# Side-chain replacements in a nanobody against ribonucleoside-diphosphate reductase

The target was a bacterial ribonucleoside-diphosphate reductase, or possibly one domain of it, an enzyme that supplies building blocks for DNA. The site consisted of β-strands and adjoining loops, offering a mixture of charged, polar and aromatic side chains and exposed backbone.

Target sequence: MSTTTRARPRSLPSTTTKLQTEFGNLYVTVSVDEDGEPFEVFGWLGKGGSFQHGVTELACRLISLHLRRGTPVDEIVEQCRGIQEMQPFFNQIDGRSVAVLGLGDGIAHILSSHMKAREERQPEQEVEAEREADVKAAA

Starting nanobody (VHH) sequence: QVQLQESGGGLVQPGGSLRLSCAASGDISSLARHGWYRQSPGKQRELVATIDDDGDINFVYSVKGRFTISRENAKNAWYLQMNSLKPEDTGVYYCHALDDSNRESWGQGTQVTVSS

Computed backbone of the complex, before any changes:
Amino acid sequence: MSTTTRARPRSLPSTTTKLQTEFGNLYVTVSVDEDGEPFEVFGWLGKGGSFQHGVTELACRLISLHLRRGTPVDEIVEQCRGIQEMQPFFNQIDGRSVAVLGLGDGIAHILSSHMKAREERQPEQEVEAEREADVKAAA
Amino acid sequence: QVQLQESGGGLVQPGGSLRLSCAASGDISSLARHGWYRQSPGKQRELVATIDDDGDINFVYSVKGRFTISRENAKNAWYLQMNSLKPEDTGVYYCHALDDSNRESWGQGTQVTVSS
Repeated sequence: MSTTTRARPRSLPSTTTKLQTEFGNLYVTVSVDEDGEPFEVFGWLGKGGSFQHGVTELACRLISLHLRRGTPVDEIVEQCRGIQEMQPFFNQIDGRSVAVLGLGDGIAHILSSHMKAREERQPEQEVEAEREADVKAAA
Repeated sequence: QVQLQESGGGLVQPGGSLRLSCAASGDISSLARHGWYRQSPGKQRELVATIDDDGDINFVYSVKGRFTISRENAKNAWYLQMNSLKPEDTGVYYCHALDDSNRESWGQGTQVTVSS
């Protein structure tokens, strides 16, 4: 693994997902690189200046540092999943009702869901469009 | 912010039922969460039930199976149906709402007393 942190492009595609928690809505933004791999994570929970807000920012800054240095997403998920510091709240994730146990557990679900959705839907539309363009060019 | 007002509290025997209503001053369909909290004597305010804008419902464990929550967006109101009431359900019940920025709105509270 490189010891160099990857440079951040000026603009990245991202998805923001809302998770319902005991402390209000947690908004988690996952930005992806050109290969669709998670590159950065941002989070927002609670009122500005609150403990929950600060811990959310801290956690997401450290996760983002790890992602930019190439830490595998599944290792980050393993560190975060199952951490419980709040009353569990049910959320709809990937069409299933999931009890989210806290901040880290919530981020783990979002990262896992993002990787699963990427694998299941990623390739066919673009590949087919490229093949149709190639066929027209050969004609 | 919307203004919230509870109604429906009162005195009831153990095993009885009450229905609380929360009336809002404005459109509730844009709110992210509609909820109920309670505060028992000598205790901290605790969550009782929530219904979120996507329809997800959450309860504190002690009321699960006995309480239900519903909302009527057209009436700018939501409700807590409380069945099989126990003395430990006694407290002041507050309706609560969140917007998409986690700004809170609270009602004034309504007393619920469960006593023989």

All structures and outcomes described here were predicted by computation, and none was checked by experiment. Numbering is sequential along each chain and follows no antibody scheme. Residues belong to the nanobody unless marked as the target's.

In the starting design, R33 of CDR1 hydrogen-bonded to the backbone of target T21, CDR2 met target K18, Q20 and the stretch around F89, and CDR3 lay against target G24, N25 and Y27. Each variant was built on and compared with the baseline, meaning the best design up to that point.

1. R33I lowered predicted affinity. Besides bonding to the backbone of target T21, the arginine had rested against target F89. Isoleucine is shorter and has no side-chain hydrogen-bond donor, which may explain the loss, although the variant could not be placed reliably on the target.

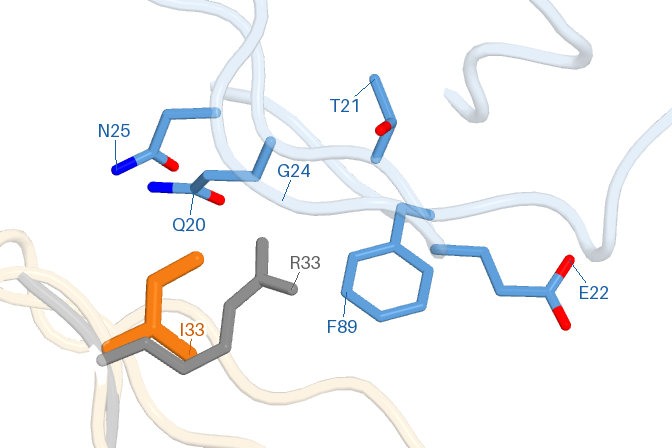
R33I near target T21, E22 and F89, with the old side chain in gray, the new one in orange and target residues in blue. In every panel, a dashed line is a polar contact in that particular model; only those that persist from model to model count as bonds in the text.

2. D52R/D53Q had a strongly negative predicted effect. In CDR2, D52 had lain against target Q20, and D53 had formed a salt bridge with target K18. The new contacts were uncertain, but removing acids and adding a positive charge near a lysine was plausibly unfavorable.

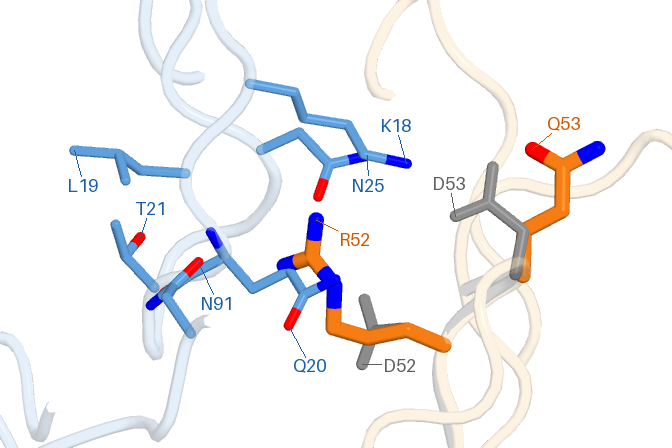
D52R/D53Q beside target K18, Q20 and N25.

3. With L98V, predicted binding was reduced. This CDR3 leucine had covered target G24, where the lack of a side chain lets a partner approach the backbone. No dependable pose emerged, but the shorter valine may have been unable to reach that surface.

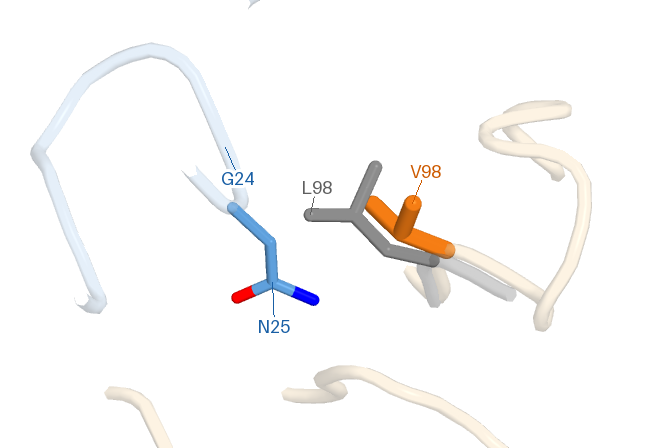
L98V next to target G24 and N25.

4. H34M/S101Y greatly improved predicted binding and became the baseline. Position 34 in CDR1 made no lasting target contact before or after. In CDR3, S101 had made none either, whereas Y101 leaned on target K47, whose long aliphatic chain suits an aromatic ring. The pose also shifted: R33 gained a hydrogen bond to the backbone of target E22, framework Y37 bonded to the same glutamate, and the backbone of framework L47 bonded to target Q87. R33 left target F89, while D52 left target Q20 and took over from D53 the salt bridge to target K18. The tyrosine offered the more visible explanation, but an indirect contribution from methionine could not be excluded.

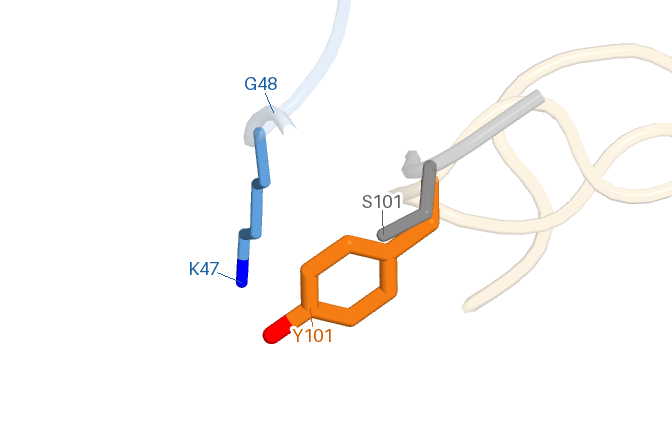
S101Y beside target K47 and G48.

5. D52Y was far inferior by the score. In the new baseline, D52 paired with target K18 and hydrogen-bonded to target N25. Tyrosine yielded no trustworthy pose; a bulky neutral ring would forfeit the charge pairing and might crowd this polar spot.

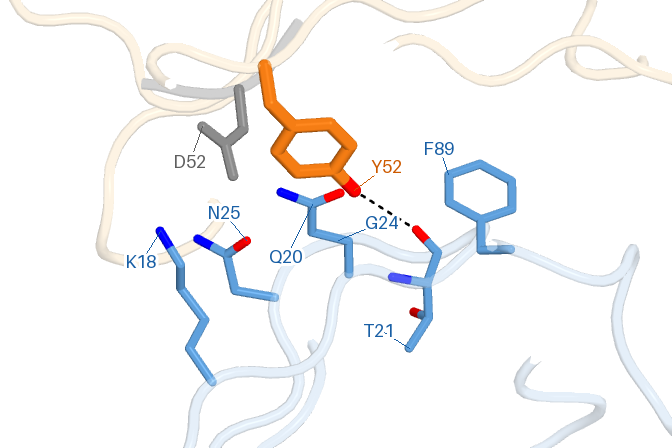
D52Y among target K18, Q20 and N25.

6. For R33Q, the predicted effect was negative. Arginine had bonded to the backbone of both target T21 and E22, and glutamine kept only the bond to target T21. It also touched target F89, and contacts appeared between R45 and target Q87, D52 and target Q20, and L98 and target F23. These apparently did not make up for arginine's reach and its several donor groups.

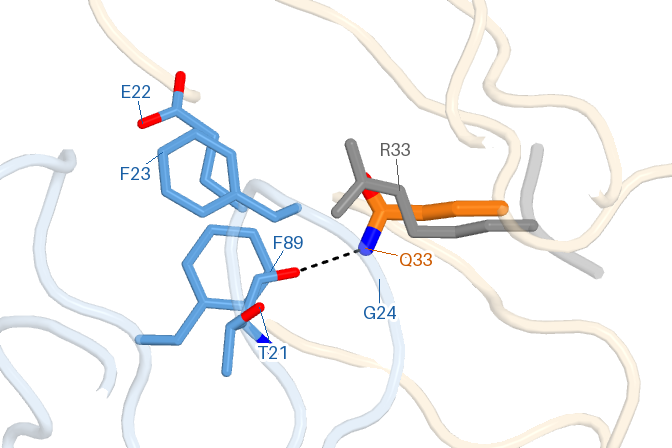
R33Q facing target T21, E22 and F89.

7. D53L/N102Q gave much lower predicted affinity. D53 had only grazed target N25, while N102 in CDR3 had hydrogen-bonded to the backbone of target F23. The lost negative charge or the longer amide could have been responsible, but the variant's placement was too uncertain to tell.

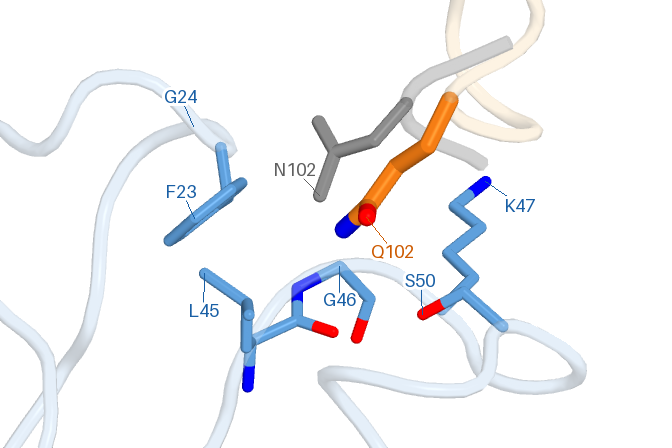
N102Q near target F23, G24 and G46.

8. D52E/Y101P sharply reduced predicted binding, and its pose was unresolved. Glutamate kept the charge of D52 but may have been too long to meet target K18 and N25 in the same way. Proline removed the ring that had lain on target K47 and could also have distorted CDR3.

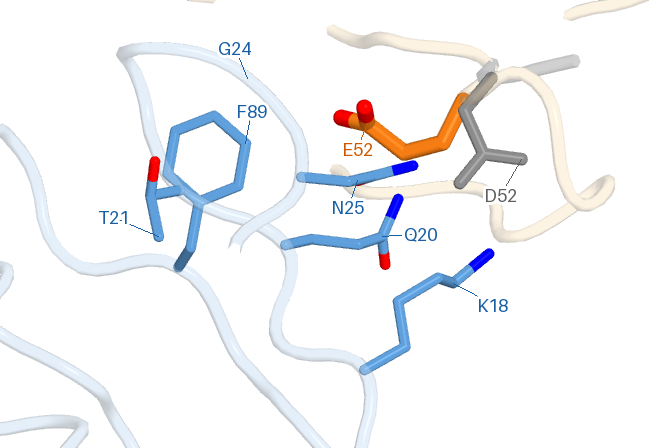
D52E beside target K18, Q20 and N25.

9. The predicted effect of R33Y/Y101N was strongly negative. It replaced both the arginine that held the backbone of target T21 and E22 and the tyrosine against target K47. No reliable structure showed what the new residues did, and their separate costs remained unknown.

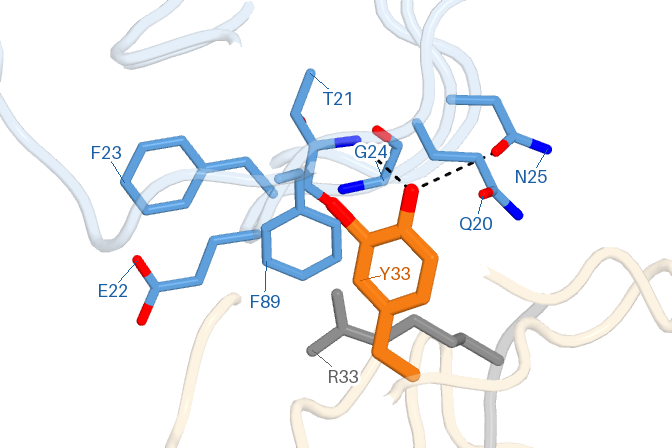
R33Y near target T21, E22 and F89.

10. N102H was far inferior by the score. Histidine preserved the bond to the backbone of target F23 and added packing against target L45 and G46, while R33 regained target F89. However, Y37 lost its hydrogen bond to target E22, and the D56 backbone lost its bond to target Q20. The larger ring may have gained local contact at the expense of polar contacts elsewhere.

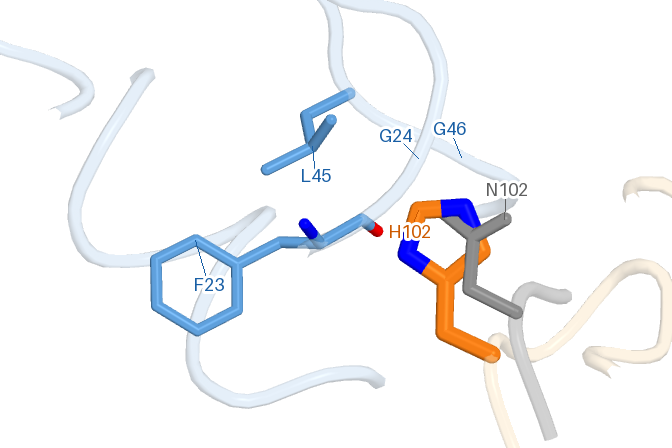
N102H with target F23, G24, L45 and G46.

11. Predicted affinity was much lower with D52L. Leucine branches like aspartate but can neither pair with target K18 nor hydrogen-bond to target N25 through its side chain. Although its own contacts were uncertain, the result suggested that a similar shape was not enough here.

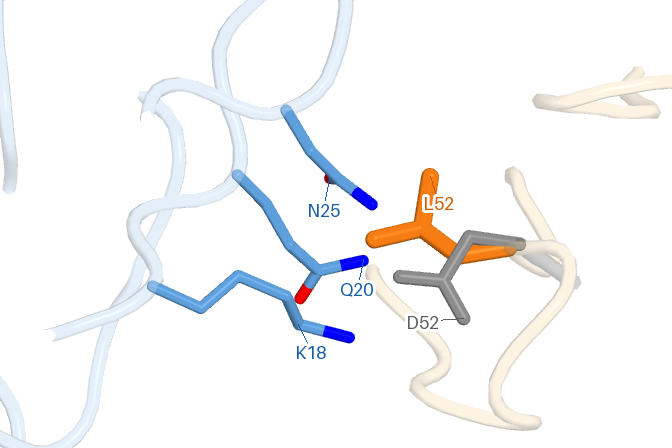
D52L facing target K18, Q20 and N25.

12. R33Y/D52L greatly reduced predicted binding and gave no credible pose. The side chains that had bonded to target T21 and E22 and to target K18 and N25 were removed together. D52L had already been very costly alone, and tyrosine at position 33 did not rescue it.

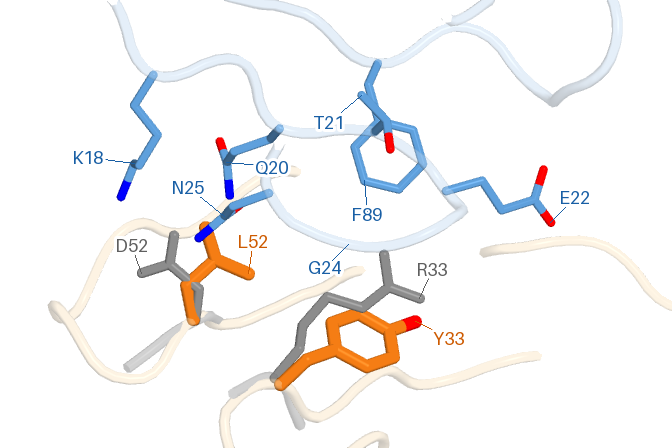
R33Y/D52L near target K18, T21, E22 and N25.

13. D52N/F59L had a large negative predicted effect. Asparagine retained the size and polarity of D52 without the charge that paired with target K18, while F59 in CDR2 had only brushed target F90. The lost charge was a plausible cause, but the new contacts were unclear and F59L may have contributed.

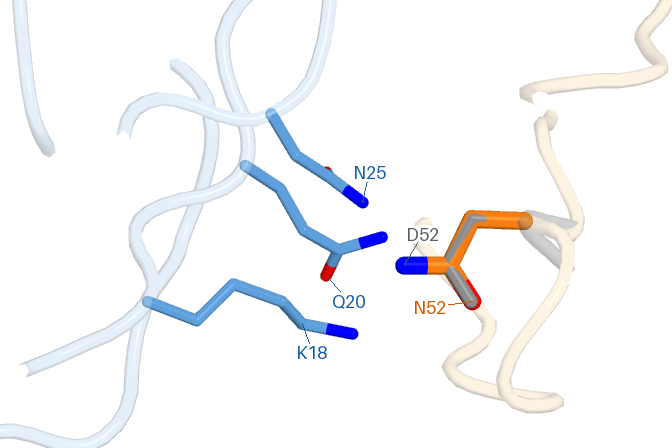
D52N next to target K18, Q20 and N25.

14. With R33T/N102H, predicted affinity was far lower. The short threonine gave up the bonds to the backbone of target T21 and E22 and scarcely reached target G24. H102 kept its bond to target F23, packed against target F23, L45 and S50, and bonded to that serine. Elsewhere, D52 bonded to target Q20 and L98 met target F23, but D100 lost its salt bridge to target K47. As with N102H alone, extra contacts around the histidine did not signal a better design.

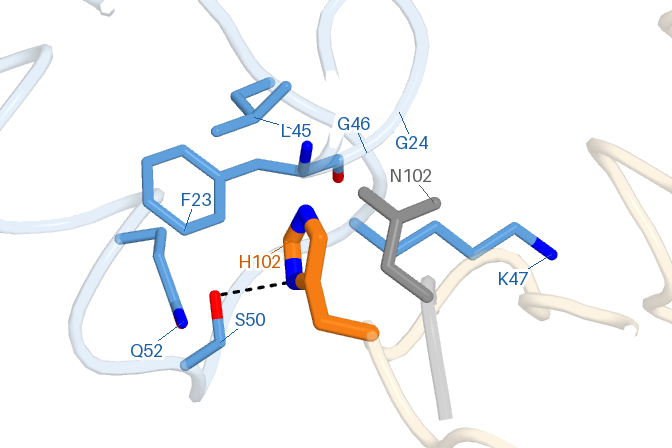
N102H among target F23, L45, K47 and S50.

15. D100E left predicted binding essentially unchanged and was not carried forward. Either acid at this CDR3 position packed against target K47, formed a salt bridge with it and shared a backbone-to-backbone hydrogen bond with it. The flexible lysine probably accommodated the extra length. Added packing of R33 on target F89 and L47 on target Q87 brought no evident benefit.

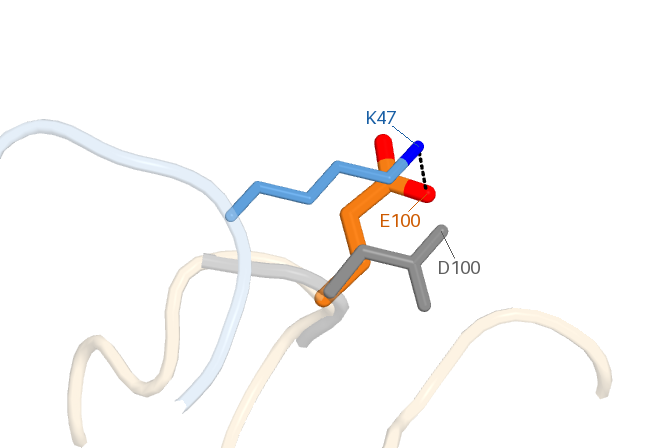
D100E beside target K47.

16. N58L strongly reduced predicted binding. This CDR2 asparagine had rested on target F89 and hydrogen-bonded to target Q20 and the backbone of target F90. Leucine could not be positioned with confidence; it may have put bulk next to those polar groups without offering them hydrogen bonds in return.

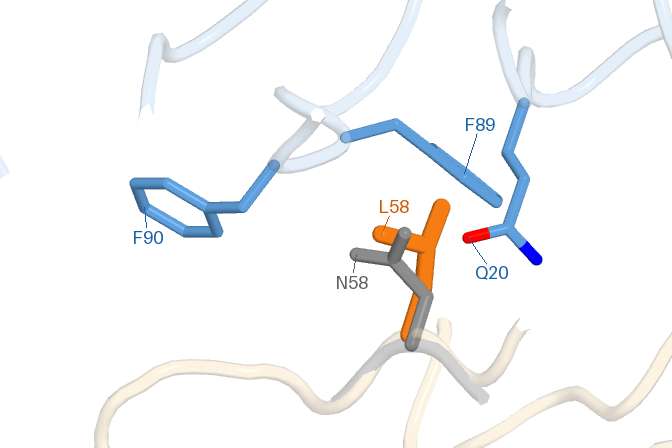
N58L near target Q20, F89 and F90.

17. N58G gave higher predicted affinity and became the baseline. Glycine gave up the asparagine's hydrogen bonds and only skimmed target Q20, F89, F90 and N91, and the pose shifted. R33 settled against target Q20 and lost its bond to the backbone of target E22, while Y37 moved its bond from the side chain of that glutamate to its backbone. L47 traded its bond to target Q87 for packing on target E22. Removing the side chain may have let the surfaces fit together differently, an option that leucine would not have offered.

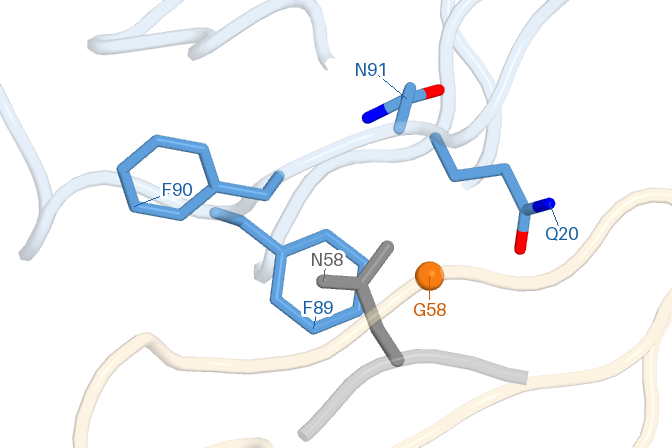
N58G near target Q20, F89, F90 and N91.

The best design overall was H34M/N58G/S101Y. It was far superior to the start by the score, and its interface was predicted with moderate confidence.

Final sequence: QVQLQESGGGLVQPGGSLRLSCAASGDISSLARMGWYRQSPGKQRELVATIDDDGDIGFVYSVKGRFTISRENAKNAWYLQMNSLKPEDTGVYYCHALDDYNRESWGQGTQVTVSS

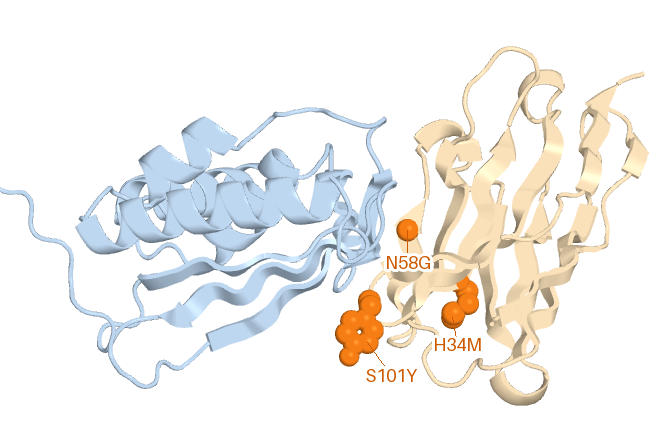
The whole final complex, with the target in pale blue, the nanobody in pale orange and the replacements H34M/N58G/S101Y as orange spheres.

Against this target, the predictions favored an acidic CDR2 patch facing target K18, which D52, D53 and D54 all engaged in the final model. The evidence was strongest for aspartate at 52, where aromatic and aliphatic replacements were each very costly alone. They also favored arginine at 33 to reach the backbone around target T21, leucine at 98 over target G24, and a compact asparagine at 102, which ended up bonded to the backbone of target N25 and G46. Either acid served at 100. M34 and Y101 were favored as a pair, although neither made a steady contact in the final pose.

At 58, the predictions preferred glycine. With it in place, L47, T50, F59, V60 and Y61 covered the aromatic patch of target F89 and F90, and the backbones of I57 and F59 paired with those of target Q92 and F90. The changes to avoid, by these predictions, were removing the charge at 52, shortening the side chains at 33 or 98, placing a bulky hydrophobe at 58, and enlarging 102, even when that added local contacts.